An acidic protein surface broken up by small nonpolar patches poses a chemical problem: its carboxylates and exposed backbone are well served by water, and a binder must make up for any water it displaces. The site considered here, on a DUF6292 domain-containing protein from Actinomycetes, is such a surface. All structures and outcomes below come from computation, not from measurement.

Target sequence: MPSRRPHPPLDAVWEYLAEVTGTLGVGLESCTVDQDSPVSAYVALDGEFRAHPGRDTALLWNEIHGWAAAIETHSGEDLIVVRYLGGNTIAPPAVQVAHFVKALRENADPPGRRTPPLLRPPDLAALLEGRPSAKARRPTR

Starting minibinder, 64 residues: SLLPGERLLAYFRPRTKGPNALWSIRIRIEDDDGRITAIAIFEFRGSADAALARARELRALYAQ

Backbone model:
Amino acid sequence: MPSRRPHPPLDAVWEYLAEVTGTLGVGLESCTVDQDSPVSAYVALDGEFRAHPGRDTALLWNEIHGWAAAIETHSGEDLIVVRYLGGNTIAPPAVQVAHFVKALRENADPPGRRTPPLLRPPDLAALLEGRPSAKARRPTR
Amino acid sequence: SLLPGERLLAYFRPRTKGPNALWSIRIRIEDDDGRITAIAIFEFRGSADAALARARELRALYAQ
């Protein structure tokens, strides 16, 4: 599962994912991170999206597109993106990601975009470390 | 190899649980506008660390 890394940008990614997954009610063992640039992540979800009954669900994230909701193919070999969260940031507050997932579970025509947004922060680490949340410096997260 | 303006994304995820899981590794190549120009999907059985290493190998292969 995920490996702990001392490199600052990757630590910030794992900290953000922990906030999102904690808010979603899933554990970090449900996540994988590809640490090569552009950084990307996969998050397994429980439950079903309203428009895709019977399909296993996931979130995808990367530093260019931000969050995307996906379903697994029937064989489980691949993921199909059904909606991108959108907005102006790759790292919205965790509650906004949770609201996105809830909307997908409740609505046959949920919010979000079908095409990937091109969101390119000038400094991934600064963006993630500067998020409006608990701002106190922490020895570990 | 990548054409000018293309970028490569990789995702890997477990399909089964345990220390020797079945993984799917997805390579996605897209153009400057975010349109998909190629997708390749690979299976790999092993640990999470080994799957990460395999994904890195596959990224390097497609980026050449």

The binder's first strand forms backbone hydrogen bonds with target T32 and S40. Its second and third strands reach the target's acidic E77–D78 loop, while its helix faces target D34 and D36. Each trial makes one substitution in the running best, initially the starting design, and is judged against it.

Trial 1, Y11→F, is predicted to be neutral. On the first strand, the tyrosine rests against target S40 and L60 and hydrogen-bonds to N62. Phenylalanine gives up that bond and lies against target L60 and L79, while binder P14 gains contact with target Y42. The hydroxyl appears dispensable, but the running best keeps tyrosine.

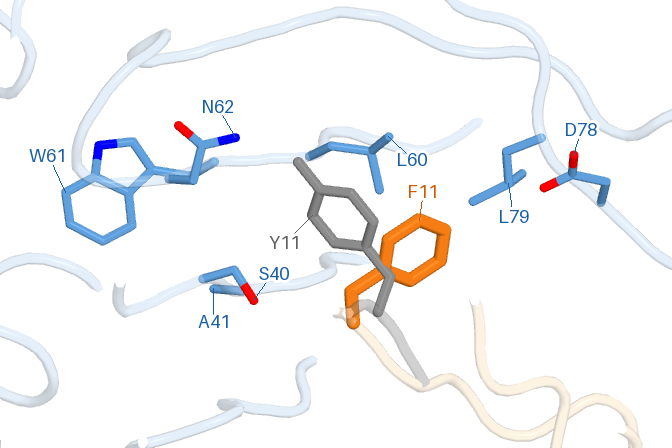
Y11→F, with the old side chain gray, the new one orange and target residues, including S40, L60, N62 and L79, blue. In every panel, a dashed line is a polar contact in that particular model; the text goes by what most predictions agree on, which may be fewer bonds.

In trial 2, W23→N comes out behind in the prediction. The second-strand tryptophan covers target T32, and with asparagine the binder cannot be placed reliably. A small polar group is probably a poor replacement for the broad ring.

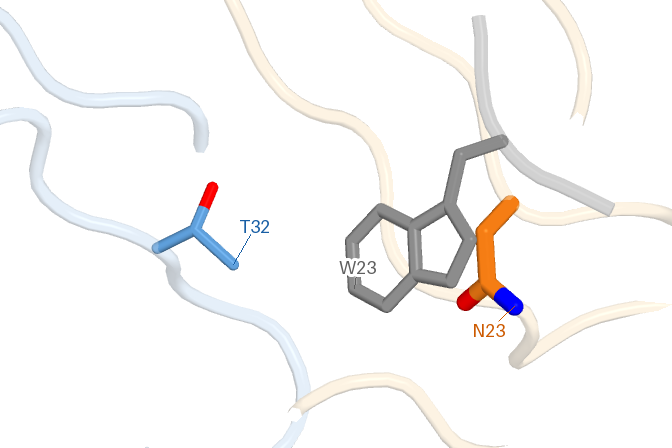
W23→N beside target T32.

Trial 3 makes P14→T, and the predicted effect is negative. This first-strand proline only grazes target T32 and Y42, and threonine finds no lasting contact. Binder R26 moves from target D78 to E72, G76 and L79, while binder R13 loses its bond to G76. Proline may matter indirectly, by restraining the backbone.

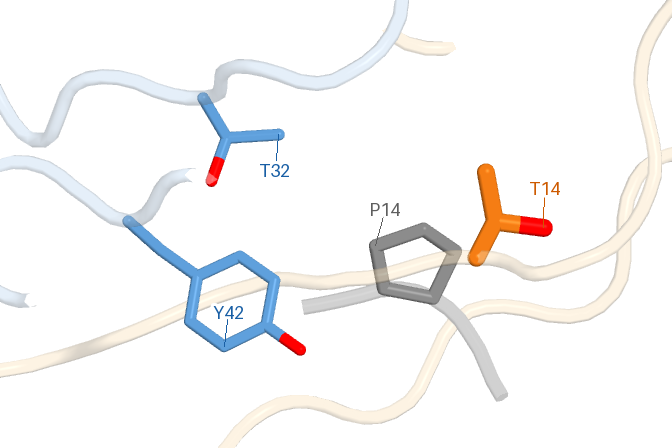
P14→T near target T32 and Y42.

With R59→G, trial 4 is predicted to bind worse. The helix arginine forms salt bridges with target D34 and D36 and hydrogen-bonds to the S37 backbone. Glycine, which removes the charge and may also loosen the helix, yields no dependable binding geometry.

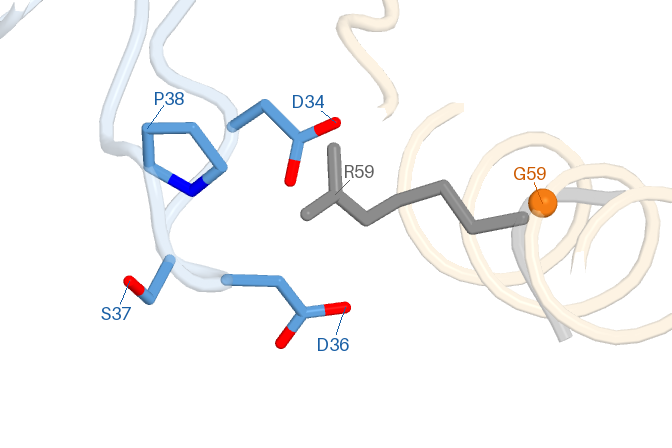
R59→G, overlaid on the earlier pose, with target D34, D36 and S37.

Trial 5, R59→A, is expected to reduce affinity, and the binder's placement is again uncertain. Alanine suits a helix, so lost pairing with the target aspartates explains both results better than flexibility alone.

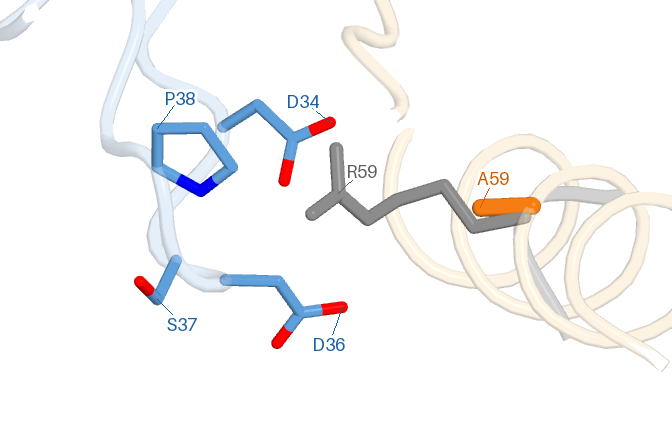
R59→A, overlaid on the earlier pose, with target D34, D36 and S37.

Y11→A, in trial 6, is predicted to be strongly deleterious, and no convincing complex emerges. Because phenylalanine is tolerated here, the likely cause is removal of the ring that lies against target L60.

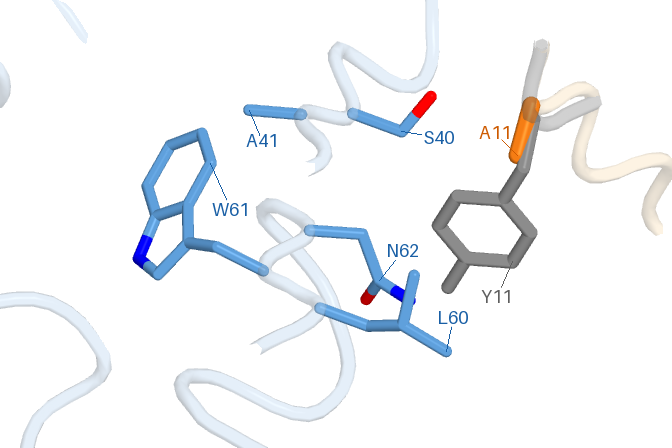
Y11→A among target S40, L60 and N62.

In trial 7, I41→R comes out ahead in the prediction and becomes the running best. The third-strand isoleucine sets a hydrocarbon against target D78, whereas arginine lies along E77 and hydrogen-bonds to its backbone. Binder R26 switches its salt bridge from target D78 to E72, binder R28 bonds to the target L79 backbone, and binder R13 releases target G76. A positively charged hydrogen-bond donor plausibly suits this acidic loop better.

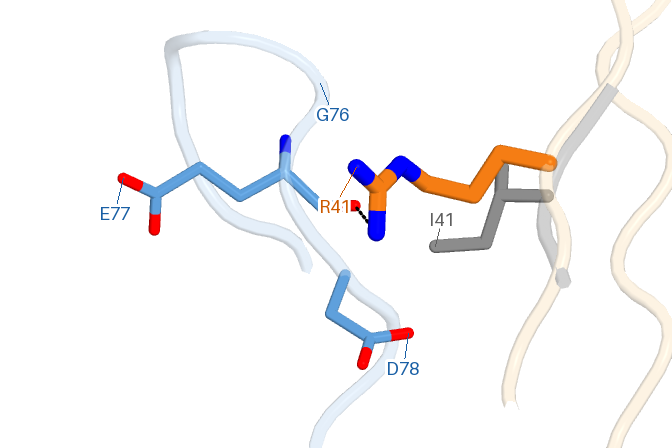
I41→R beside target G76, E77 and D78.

Trial 8, Y11→I, is predicted to bind far worse. Tyrosine now touches target S40, A41, L60 and L79 and still bonds to N62, but the isoleucine variant has no reliable pose. Hydrophobicity alone seems insufficient: a branched side chain probably cannot fill the space as a flat ring does.

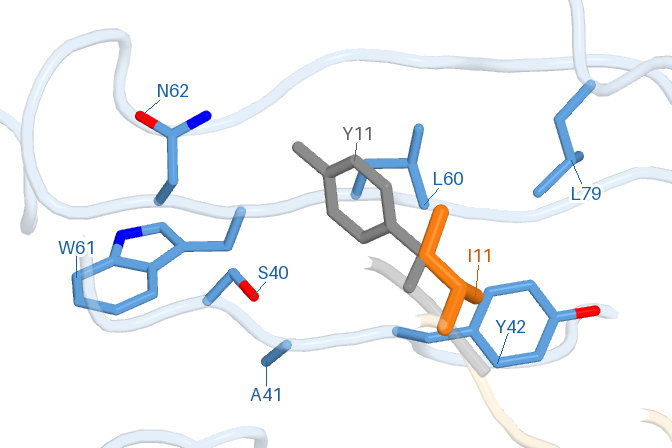
Y11→I among target S40, A41, L60, N62 and L79.

Trial 9 makes R59→K, which is expected to enhance affinity greatly and is carried forward. Arginine touches target D34, D36 and the S37 backbone, while lysine keeps only the D34 salt bridge. Binder L52 now also meets target D34 and binder R56 pairs with it, as binder F12 withdraws from it. The slimmer cation may let the helix settle around this aspartate while preserving the charge that glycine and alanine lack.

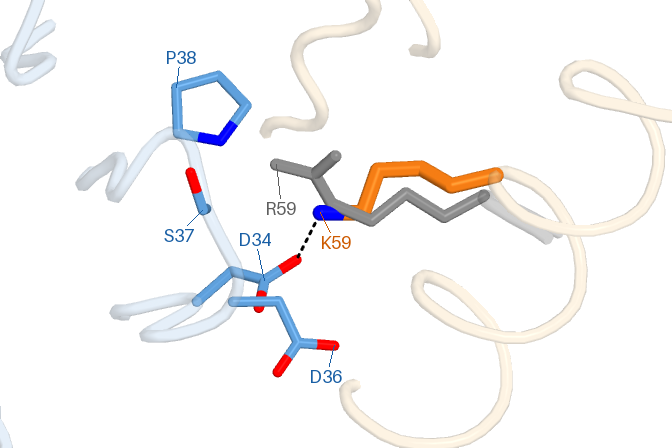
R59→K beside target D34, D36 and S37.

For D32→P in trial 10, the predicted effect is negative. Both residues merely brush target L118 from a binder loop, so the contacts do not explain the result.

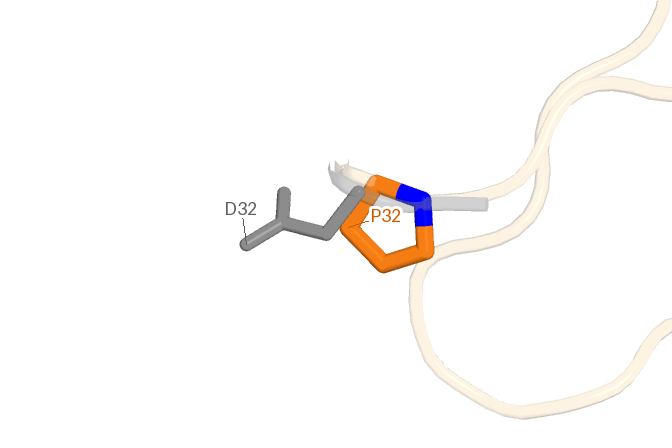
D32→P, with no target residue near enough to draw.

Trial 11, E30→L, is predicted to be beneficial and joins the running best. The second-strand glutamate touches and hydrogen-bonds to target H65, whereas leucine nestles against both I64 and H65. In the adjoining binder loop, G34 gains a backbone hydrogen bond to target H65 and I36 leans on the same residue. Nonpolar packing here appears to be worth more than the original side-chain bond.

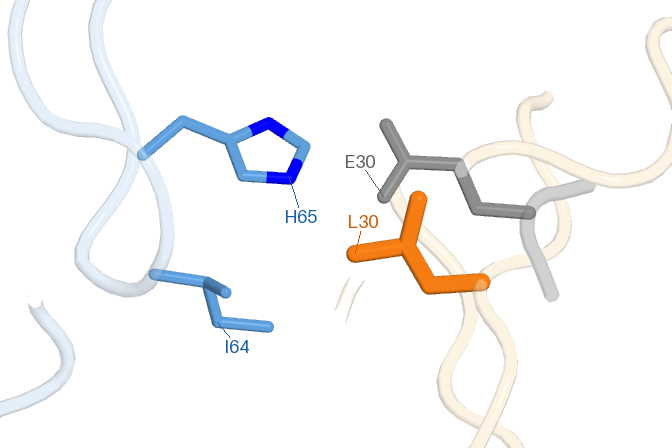
E30→L beside target I64 and H65.

In trial 12, L30→N comes out far behind in the prediction. Asparagine holds neither target I64 nor H65, the binder shifts, and its R13 loses packing against target E72. Since asparagine is polar and not much smaller than leucine, this supports a preference for nonpolar surface.

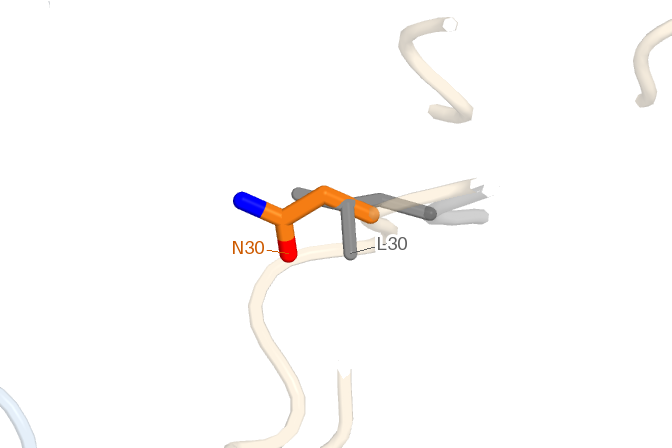
L30→N, with the previous binder overlaid on the new pose and no target residue in range.

Trial 13, R15→L, is predicted to make little difference and is not kept. In the running best, this loop arginine only skims target S75 and G76, and leucine makes no stable contact. There seems to be little interaction to lose.

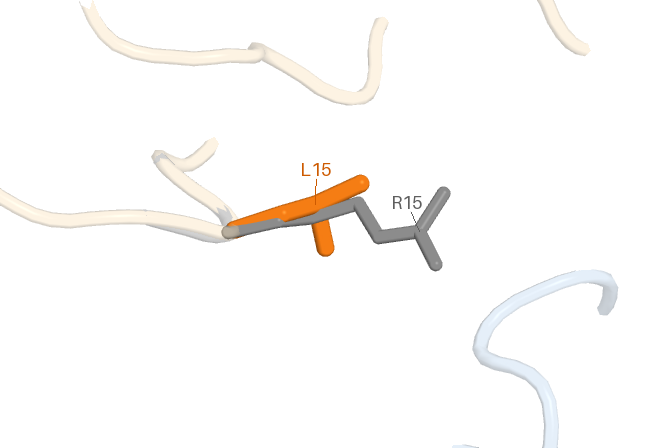
R15→L, with the previous binder overlaid on the new pose and no target residue in range.

L8→M, in trial 14, is predicted to be neutral, so leucine stays. Either side chain hardly reaches target P38, suggesting that even the strand central to the interface has permissive positions.

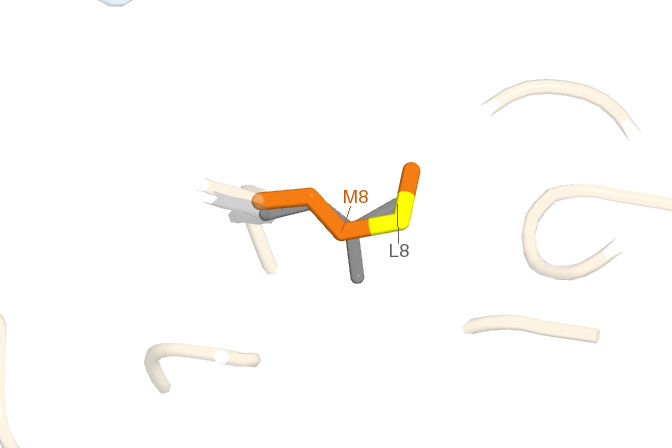
L8→M, with no target residue near enough to draw.

Trial 15, R56→Q, is expected to reduce affinity. The helix arginine forms salt bridges with target D34 and D36, while glutamine only grazes target M1 in a different binding arrangement. As at position 59, positive charge appears to hold the helix against the aspartates.

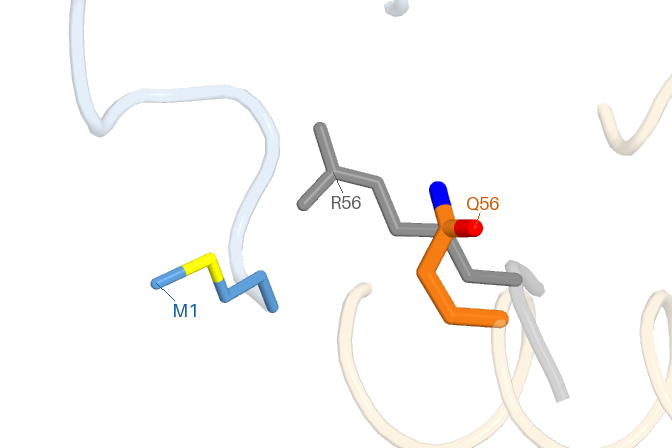
R56→Q near target M1, with the previous binder overlaid on the new pose.

With R28→F, trial 16 is predicted to bind much worse. On the second strand, phenylalanine touches target L79 but cannot reproduce arginine's hydrogen bond to its backbone. Binder I36 also leaves target H65, although binder Y11 gains target Y42. The added packing apparently does not repay these losses.

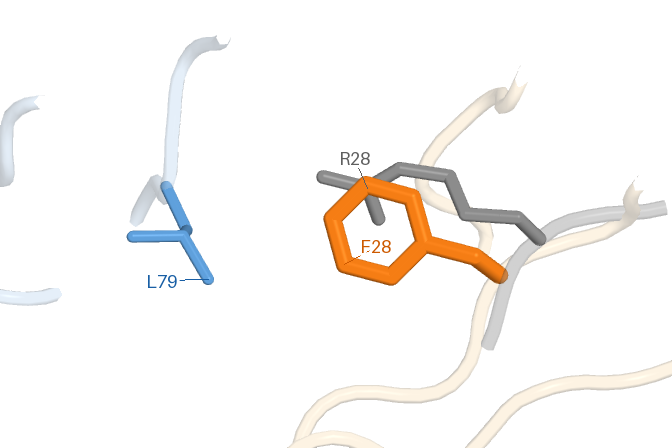
R28→F beside target L79.

Trial 17 makes F12→H, and the predicted effect is strongly negative. The first-strand phenylalanine lies over target T32 and V33, with a backbone hydrogen bond to T32. Histidine bonds to target T32 and the E29 backbone in an altered pose. The nonpolar ring probably helps seat the strand, a role that new hydrogen bonds need not fill.

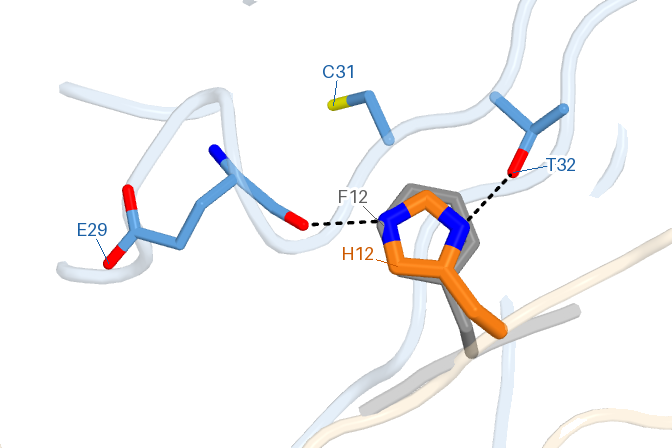
F12→H near target E29, C31 and T32, with the previous binder overlaid on the new pose.

In trial 18, L52→F comes out behind in the prediction. The helix leucine touches target D34, and phenylalanine spreads across D34, Q35 and D36. However, binder R56 loses its salt bridge to target D34 and its packing on D36, suggesting that the larger ring crowds a more valuable neighbor.

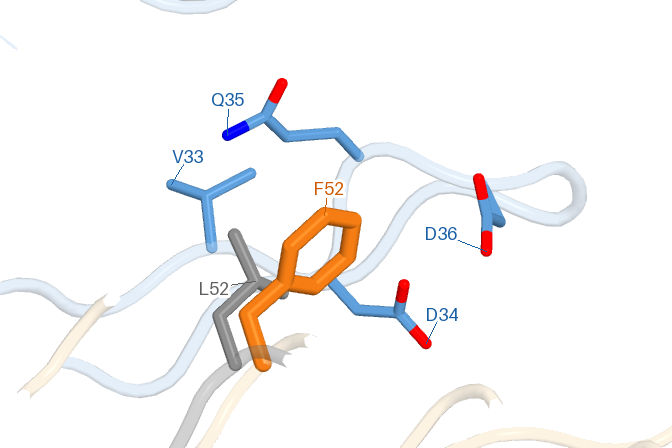
L52→F beside target D34, Q35 and D36.

Trial 19, D33→L, is predicted to be strongly deleterious. The loop aspartate scarcely reaches target L118, leucine has no consistent partner, and the binder sits differently. Direct contacts do not account for so large an effect, though aspartate may support the loop's shape.

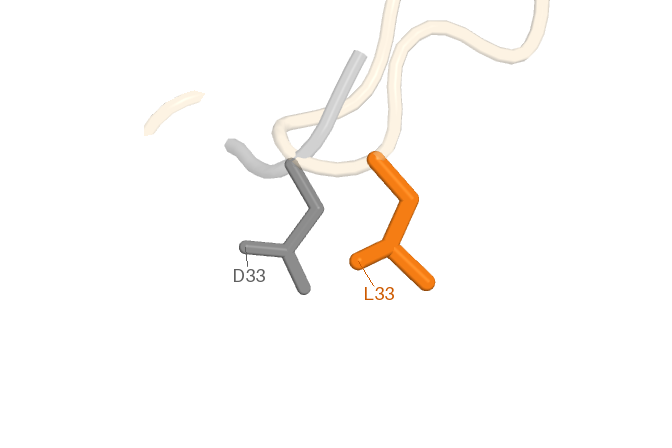
D33→L, with the previous binder overlaid on the new pose and no target residue in range.

The best design overall carries E30→L/I41→R/R59→K. Its interface is modelled with confidence, and it is predicted to bind far better than the starting design.

Final sequence: SLLPGERLLAYFRPRTKGPNALWSIRIRILDDDGRITAIARFEFRGSADAALARARELKALYAQ

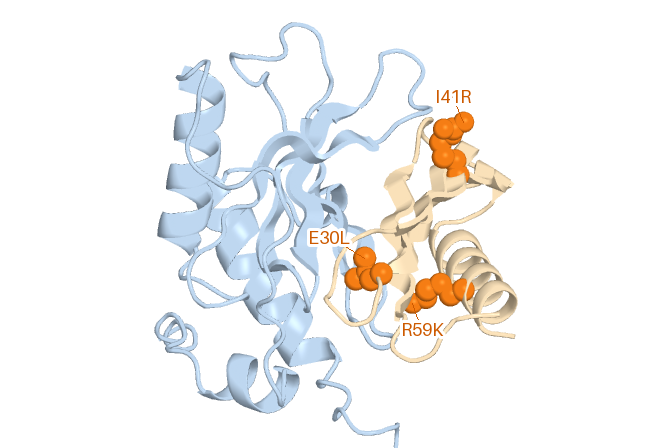
The whole final complex, with the target pale blue, the binder pale orange and side chains that differ from the start as orange spheres.

Against this target, the predictions favor a binder whose first strand hydrogen-bonds through its backbone to target T32 and S40, supported by aromatic side chains. These are tyrosine or phenylalanine at binder position 11 against target L60 and L79, phenylalanine at 12 over target T32 and V33, and tryptophan at 23 on target T32. At binder position 30, they favor leucine against target I64 and H65.

Around the acidic patches, the predictions favor positive charge. Binder R13, R26, R28 and R41 engage the carboxylates and backbone of the target stretch from E72 to L79, although R13 and R26 are not themselves varied. On the binder's helix, R56 pairs with target D34 and D36, and lysine is preferred at 59 for pairing with D34.

The predictions argue against removing those helix charges, losing the ring at binder position 11, placing polar side chains at 12, 23 or 30, or putting phenylalanine at 28 or 52. They also favor keeping binder P14, D32 and D33, where the substitutions tried are costly despite little contact with the target.